# Fitting a nanobody to a helical surface of YbaQ

A protein surface that mixes exposed hydrocarbon with polar and charged groups sets a binder an awkward problem: covering the greasy parts also strips water from their neighbors, which then need new partners. The site here, made of helices and loops, was such a surface. It belongs to YbaQ, a putative bacterial HTH-type transcriptional regulator.

Target sequence: MSETDTRVSHPGLILKASFMDPLGISINRLARLIHVPPNRISAIVNGKRAITADTALRLERFFGIAAKNWMHLQADYDLDVERRESWLKIAASITPGNKKA

The binder was a 118-residue nanobody (VHH), numbered sequentially along its chain rather than by an antibody scheme.

Starting sequence: QVQLVQSGGGLVQAGGSLRLSCAASVRLSRLSEMGWYRQAPGKQRELVADIYISGFTYYADSGKGRFTISRDNAKNTVYLQMNRLKPEDTAVYYCHARILFDADGEAWGQGTQVTVSS

This is the structural model for those sequences.
């Protein structure tokens, strides 16, 4: 069984590549259309800022893609990053519940 | 109104494969996303796979590595190839689409039973 995708893409990359670029929508234009600061969109598409529920709803209103899809993409990304960065520390410091006295 | 007509499905033994098809009544370029949900008895409908207008694909964990979503723009059709099927994949599968630039615009197919016997 192949696990060819070892990293989950930041949802901002998907926003840029799947919606903005094909539709010719710039960072500044999207920000104006959904009423957020341009630096929010810039940070999102560069992978420096999460898509929050507020942003997801604004994206749903404008593009028509379900807000829940943005939240799923963000959650998958957040877990992938945290597992890679912190799992060994987390696991070493917490006793599984089936072993507690 | 966008109409989605599904085909495929049926009974298959574990380890087998099925391909689901979904034809849209409009060009796929008018849809922001198209994909597949499933609902097993007693469970909530859950996302299985999605393909965006750009061709980018998303897969839920349940089918990741086994399922492949693809499209044929000339036929306005999206496909879900399901390999190495397990009994837990048994569900009614629904094609779903959302309309580009229309937050209230979505469509569902009629549903197709997939049954995986052990």
């Amino acid at each position: 069984m192949s696990e060819t995708d070892t990293r989950v893409s930041h949802p901002g990359l998907i926003l840029k590549a799947s919606f903005m670029d094909p539709l010719g929508i710039s960072i500044n234009r999207l920000a104006r259309l959904i009423h957020v600061p341009p630096n929010r969109i810039s940070a999102i598409v560069n992978g420096k800022r999460a898509i929050t529920a507020d942003t997801a709803l604004r994206l749903e209103r404008f593009f028509g893609i379900a807000a829940k899809n943005w939240m799923h993409l963000q959650a998958d990304y957040d877990l992938d990053v945290e597992r890679r960065e912190s799992w060994l520390k987390i696991a070493a410091s917490i006793t599984p519940g089936n072993k507690k006295a | 109104q966008v109409q989605l007509v599904q085909s495929g499905g049926g009974l298959v033994q574990a380890g087998g494969s099925l391909r689901l098809s979904c034809a849209a009544s409009v060009r796929l370029s008018r849809l922001s996303e198209m994909g597949w949900y499933r609902q097993a008895p007693g469970k909530q409908r859950e996302l299985v796979a999605d393909i965006y207008i750009s061709g980018f694909t998303y897969y839920a964990d349940s089918g990741k590595g086994r399922f492949t979503i693809s499209r044929d723009n000339a036929k306005n059709t999206v496909y879900l190839q399901m390999n190495r099927l397990k009994p837990e994949d048994t569900a009614v599968y629904y094609c779903h689409a959302r309309i580009l630039f229309d937050a209230d615009g979505e469509a569902w197919g009629q549903g197709t039973q997939v049954t995986v016997s052990s």

All structures and binding outcomes here were computed, and none was measured. Each variant was compared with the parent sequence, meaning the best design up to that point. The starting nanobody could not be placed reliably on the target.

## S54T/Y58V

The binder bearing S54T/Y58V was predicted to engage the target less tightly than the parent sequence. These CDR2 substitutions added a methyl group at 54 and traded an aromatic ring for a short branched side chain at 58. Neither design had a dependable pose, so contacts offered no explanation, and the pair was dropped.

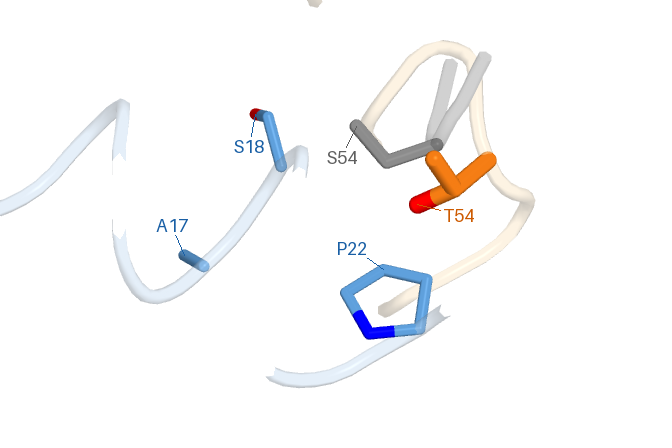
S54T near target A17, S18 and P22, with the old side chain gray, the new one orange and target residues blue. In every panel, a dashed line is a polar contact in that particular model; the text counts only contacts that most of the models share.

## D104I

Once D104I was made, the modelled grip on the target loosened. This CDR3 position lost a carboxylate and gained a branched hydrocarbon. The binder's placement stayed uncertain, so no particular contact could be blamed. D104 was retained.

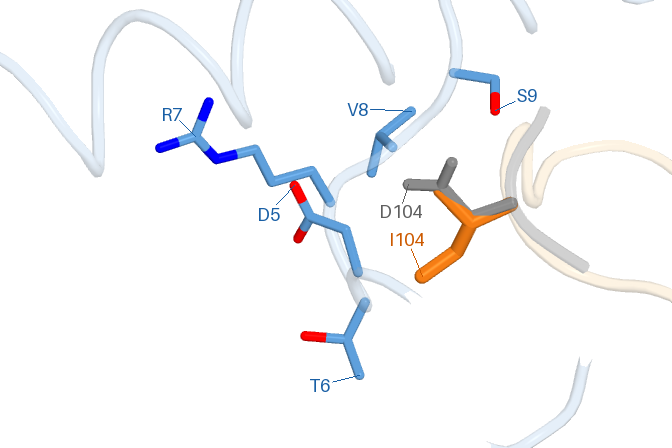
D104I with target D5, T6, R7, V8 and S9, the old binder overlaid on the new pose.

## L100A/A103Y

L100A/A103Y probably made a worse binder, going by the prediction. It removed bulk from one CDR3 position and added a large ring at another. Without a credible pose on either side, the effects could not be separated, and neither substitution was kept.

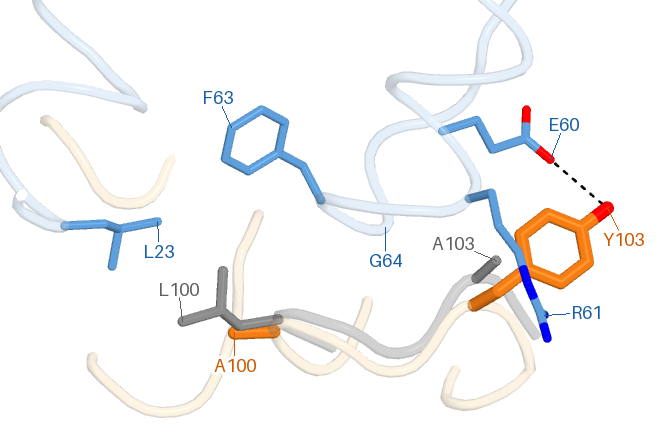
L100A/A103Y with target L23, E60, R61, F63 and G64.

## D50Y/A103I

Introducing D50Y/A103I brought a decline in predicted binding. An acid in CDR2 became aromatic, and the small CDR3 alanine was again enlarged. There was still no trustworthy interface to interpret, and the parent sequence stood.

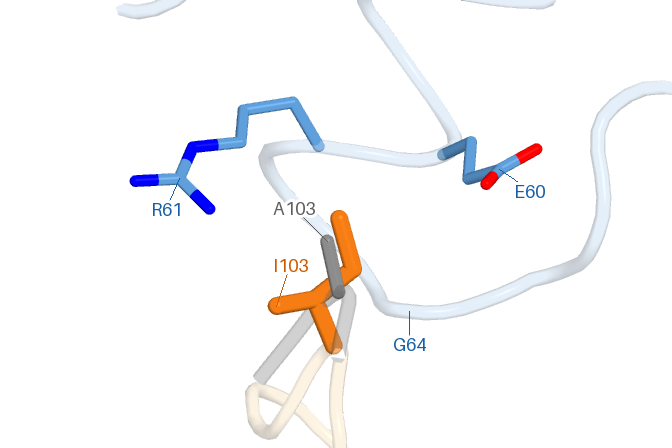
A103I with target E60, R61 and G64.

## E33L/Y58H

E33L/Y58H had no appreciable effect on predicted binding. It did yield an interpretable pose: L33 in CDR1 lay against target I65, while H58 in CDR2 rested on target L73 and hydrogen-bonded to D76. A better-defined pose did not amount to a gain, and the pair was left behind.

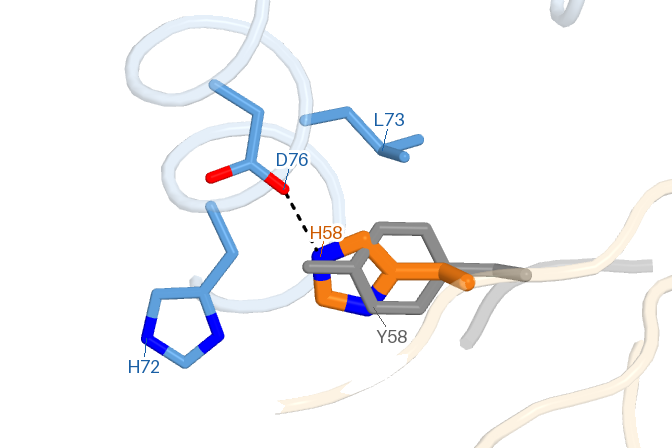
Y58H with target H72, L73 and D76.

## F56D

F56D appeared unfavorable to binding in the model. Replacing this CDR2 ring with a carboxylate removes nonpolar surface and adds a group that is costly to bury. That may have mattered, but neither pose was secure enough to show it. F56 stayed.

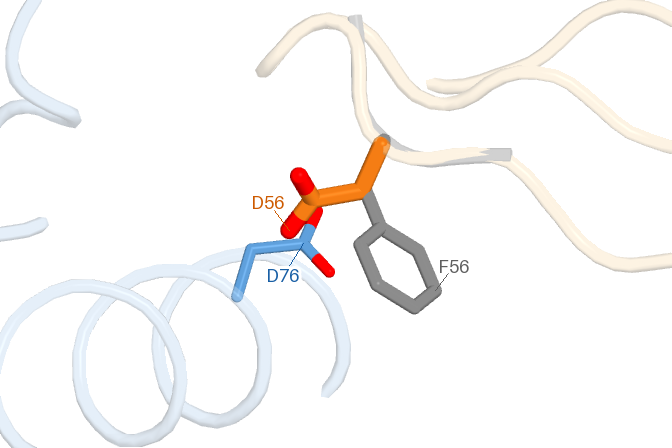
F56D with target D76, the old binder overlaid on the new pose.

## S54A/G105V

The binder bearing S54A/G105V was predicted to engage the target more tightly than the parent sequence. It now settled into a defined pose, with A54 in CDR2 against target S18. V105 in CDR3 made no consistent contact, though replacing glycine could have stiffened the loop. Either substitution might have been responsible, and both were carried forward.

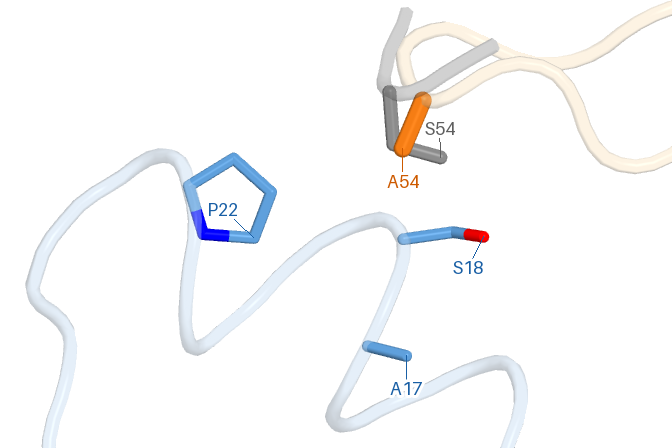
S54A with target A17, S18 and P22.

## Y52F

With Y52F, the computed grip became much tighter. The CDR2 tyrosine had sat against target I14, F19, I65 and L73; phenylalanine kept those partners and added S18 and N69. Only the hydroxyl was removed, which suggests that it had been poorly accommodated in this largely nonpolar patch. The gain came despite binder D61 moving close to the like-charged target D76. F52 joined the parent sequence.

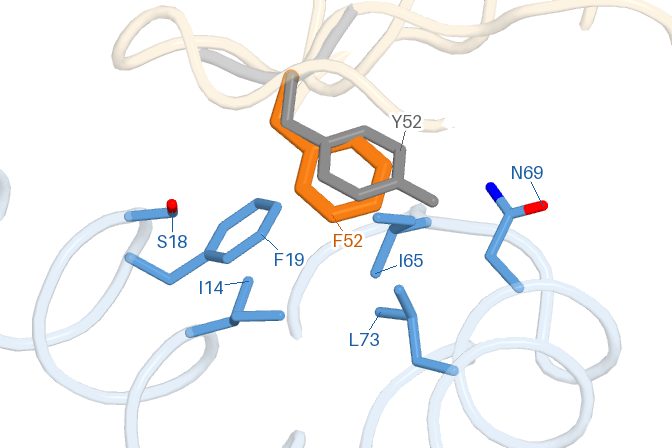
Y52F with target I14, S18, F19, I65, N69 and L73.

## I99V

I99V was probably a neutral change, according to the model. Both CDR3 side chains only grazed target F63 and G64, so losing a carbon presumably cost little. Binder D61 was no longer close to target D76, without evident benefit. I99 was retained.

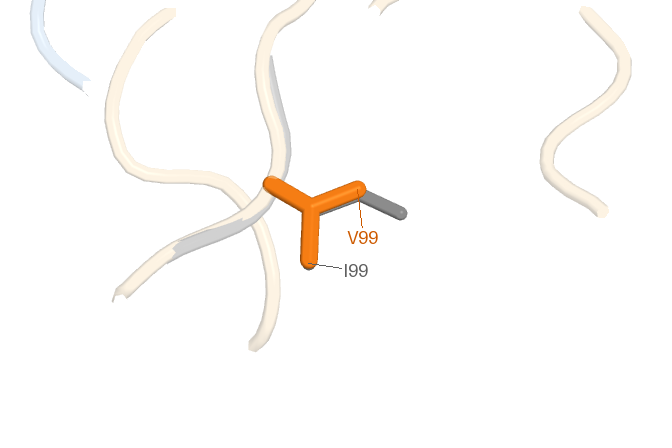
I99V, with no target residue close enough to be drawn.

## I53F

Introducing I53F improved predicted binding. The isoleucine in CDR2 had lain against target F19 alone, whereas the ring also reached P22 and L23. Binder L100 gained contact with F19 too. The likely explanation was fuller coverage of this hydrophobic stretch of helix by CDR2 and CDR3 together. F53 was carried forward.

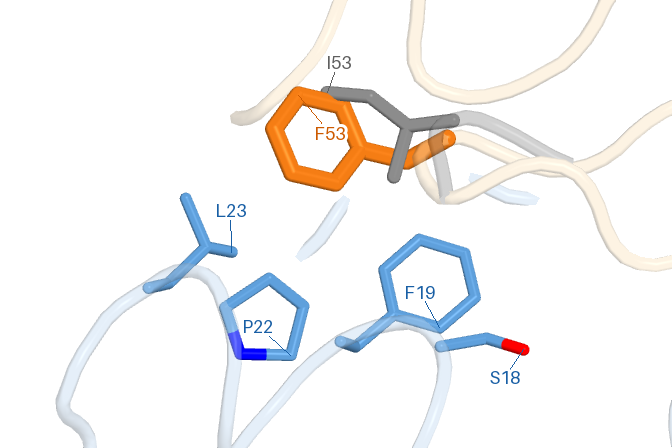
I53F with target S18, F19, P22 and L23.

## S32M/E33L

S32M/E33L severely impaired predicted binding. In the parent sequence, these CDR1 residues had lain along a target loop. S32 contacted G64 and I65 and hydrogen-bonded to the G64 backbone; E33 contacted I65 and hydrogen-bonded to the A66 backbone and to N69. Methionine and leucine side chains cannot replace those bonds, and the variant had no reliable pose.

E33L had been tolerated alongside Y58H, but against a parent with no settled interface to lose. Here the damage could have come from either substitution, and both were discarded.

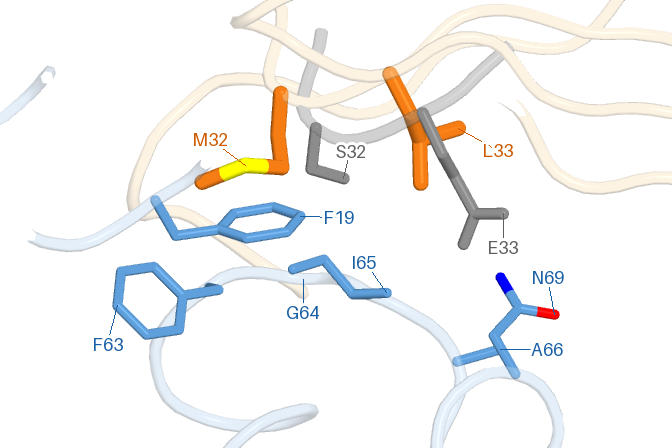
S32M/E33L with target F19, F63, G64, I65, A66 and N69.

## F56Y

F56Y seemed inconsequential for modelled binding. Either ring lay against target I14 and L73. Unlike at binder position 52, a hydroxyl made little difference, perhaps because it could remain in solvent. The parent sequence kept F56.

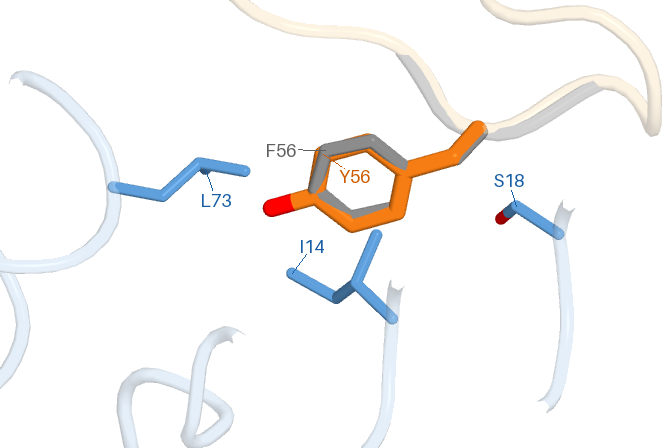
F56Y with target I14, S18 and L73.

## E33R

The binder bearing E33R was predicted to engage the target far less tightly than the parent sequence. Arginine merely brushed target N69, giving up the glutamate's contact with I65 and its hydrogen bonds to the A66 backbone and N69. Binder L100 also lost target F19. This single substitution suggested that the established pose relied on a hydrogen-bond acceptor here, a role that a long, positive donor could not fill. E33 stayed.

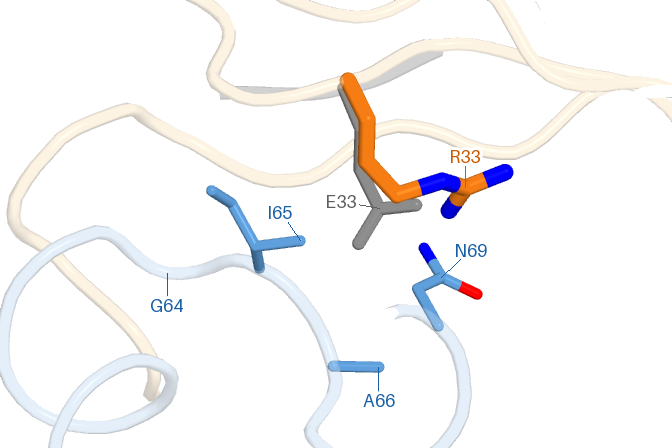
E33R with target G64, I65, A66 and N69.

## Y58H/D102N

After Y58H/D102N, the expected grip was about as tight as before. Histidine lay against target H72 and L73 just as tyrosine had, and CDR3 position 102 only skimmed target F63 and G64, whether acid or amide. The unchanged contacts fitted the neutral result, and neither substitution was adopted.

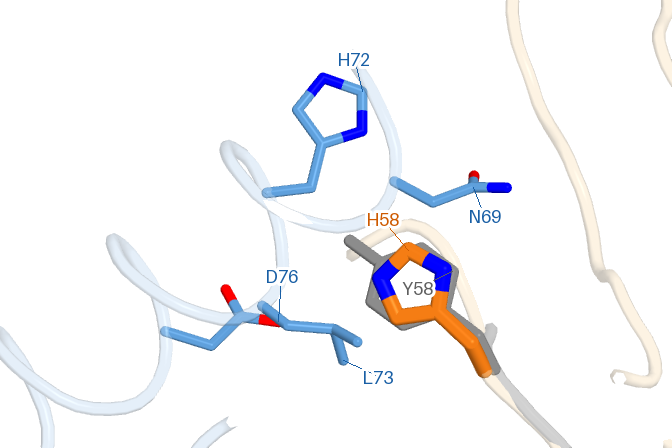
Y58H with target N69, H72, L73 and D76.

## R98E

R98E was predicted to make a much worse binder. The CDR3 arginine had lain across target G64, I65 and A66. Glutamate kept the I65 and A66 contacts and even hydrogen-bonded to the A66 backbone, and binder Y58 gained contact with target D76. However, binder E33 lost its hydrogen bonds to A66 and N69, and F52 lost contact with N69. The new acid plausibly repelled E33 and competed for the same backbone, so its own bond came at the network's expense. R98 was retained.

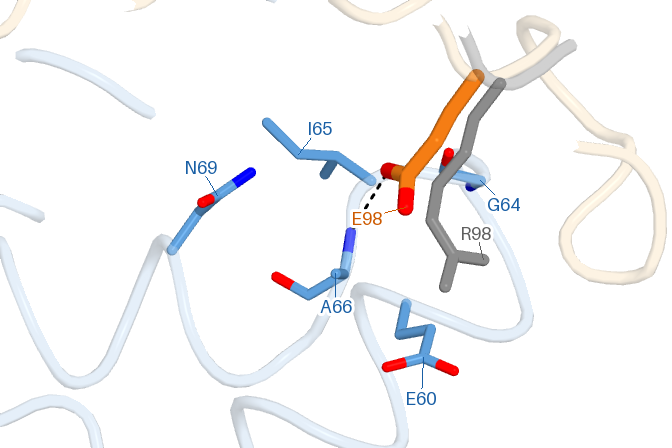
R98E with target E60, G64, I65, A66 and N69.

## I99R/L100F

Introducing I99R/L100F caused a steep decline in predicted binding. Locally, little changed: position 99 stayed at the fringe of target F63 and G64, and position 100 still contacted F19 and L23. The losses were in CDR2, where F53 left target F19 and L23, and A54 left P22. The larger F100 may have crowded F53 off their shared patch, although a contribution from R99 could not be excluded. Both were rejected.

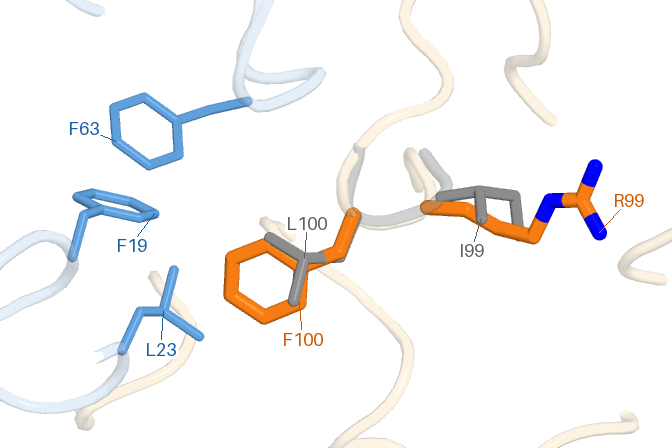
I99R/L100F with target F19, L23 and F63.

## The best design and what the target wants

The best design carried Y52F/I53F/S54A/G105V. It was predicted to bind far better than the starting nanobody and had a confidently modelled interface.

Final sequence: QVQLVQSGGGLVQAGGSLRLSCAASVRLSRLSEMGWYRQAPGKQRELVADIFFAGFTYYADSGKGRFTISRDNAKNTVYLQMNRLKPEDTAVYYCHARILFDADVEAWGQGTQVTVSS

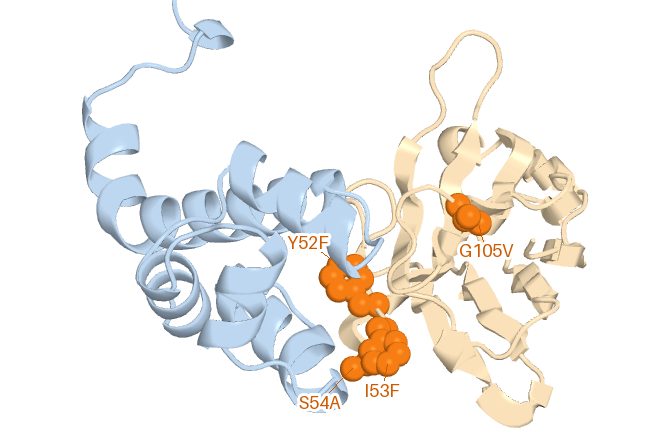
The whole final complex, with the target pale blue, the binder pale orange and side chains that differ from the start as orange spheres.

The predictions favored nonpolar rings over the target's hydrophobic helical surface. Binder F52, without a hydroxyl, suited the patch around target I14, F19, I65 and L73, and F53 extended the coverage across F19, P22 and L23. Beside them, the model had a small A54 against target S18 and P22, and L100 against F19 and L23. Binder F101, never varied, contacted target L23, F62 and F63 and paired backbone to backbone with F63.

Around target G64 to N69, the predictions favored keeping the polar arrangement: a small hydroxyl at binder 32, glutamate at 33 and arginine at 98, with D50 also hydrogen-bonding to N69. Further along CDR3, binder A103 lay against target E60 and R61, and D104 formed a salt bridge with R61. Those contacts may explain in hindsight why variants altering 50, 103 or 104 fared poorly.

There was more latitude at binder 56 and 58, where alternative rings were tolerated, and in conservative substitutions at 99 and 102. The predictions argued against reversing the charge at 33 or 98, making 32 and 33 hydrophobic together, placing an acid at 56, or enlarging 99 and 100 together beside F53.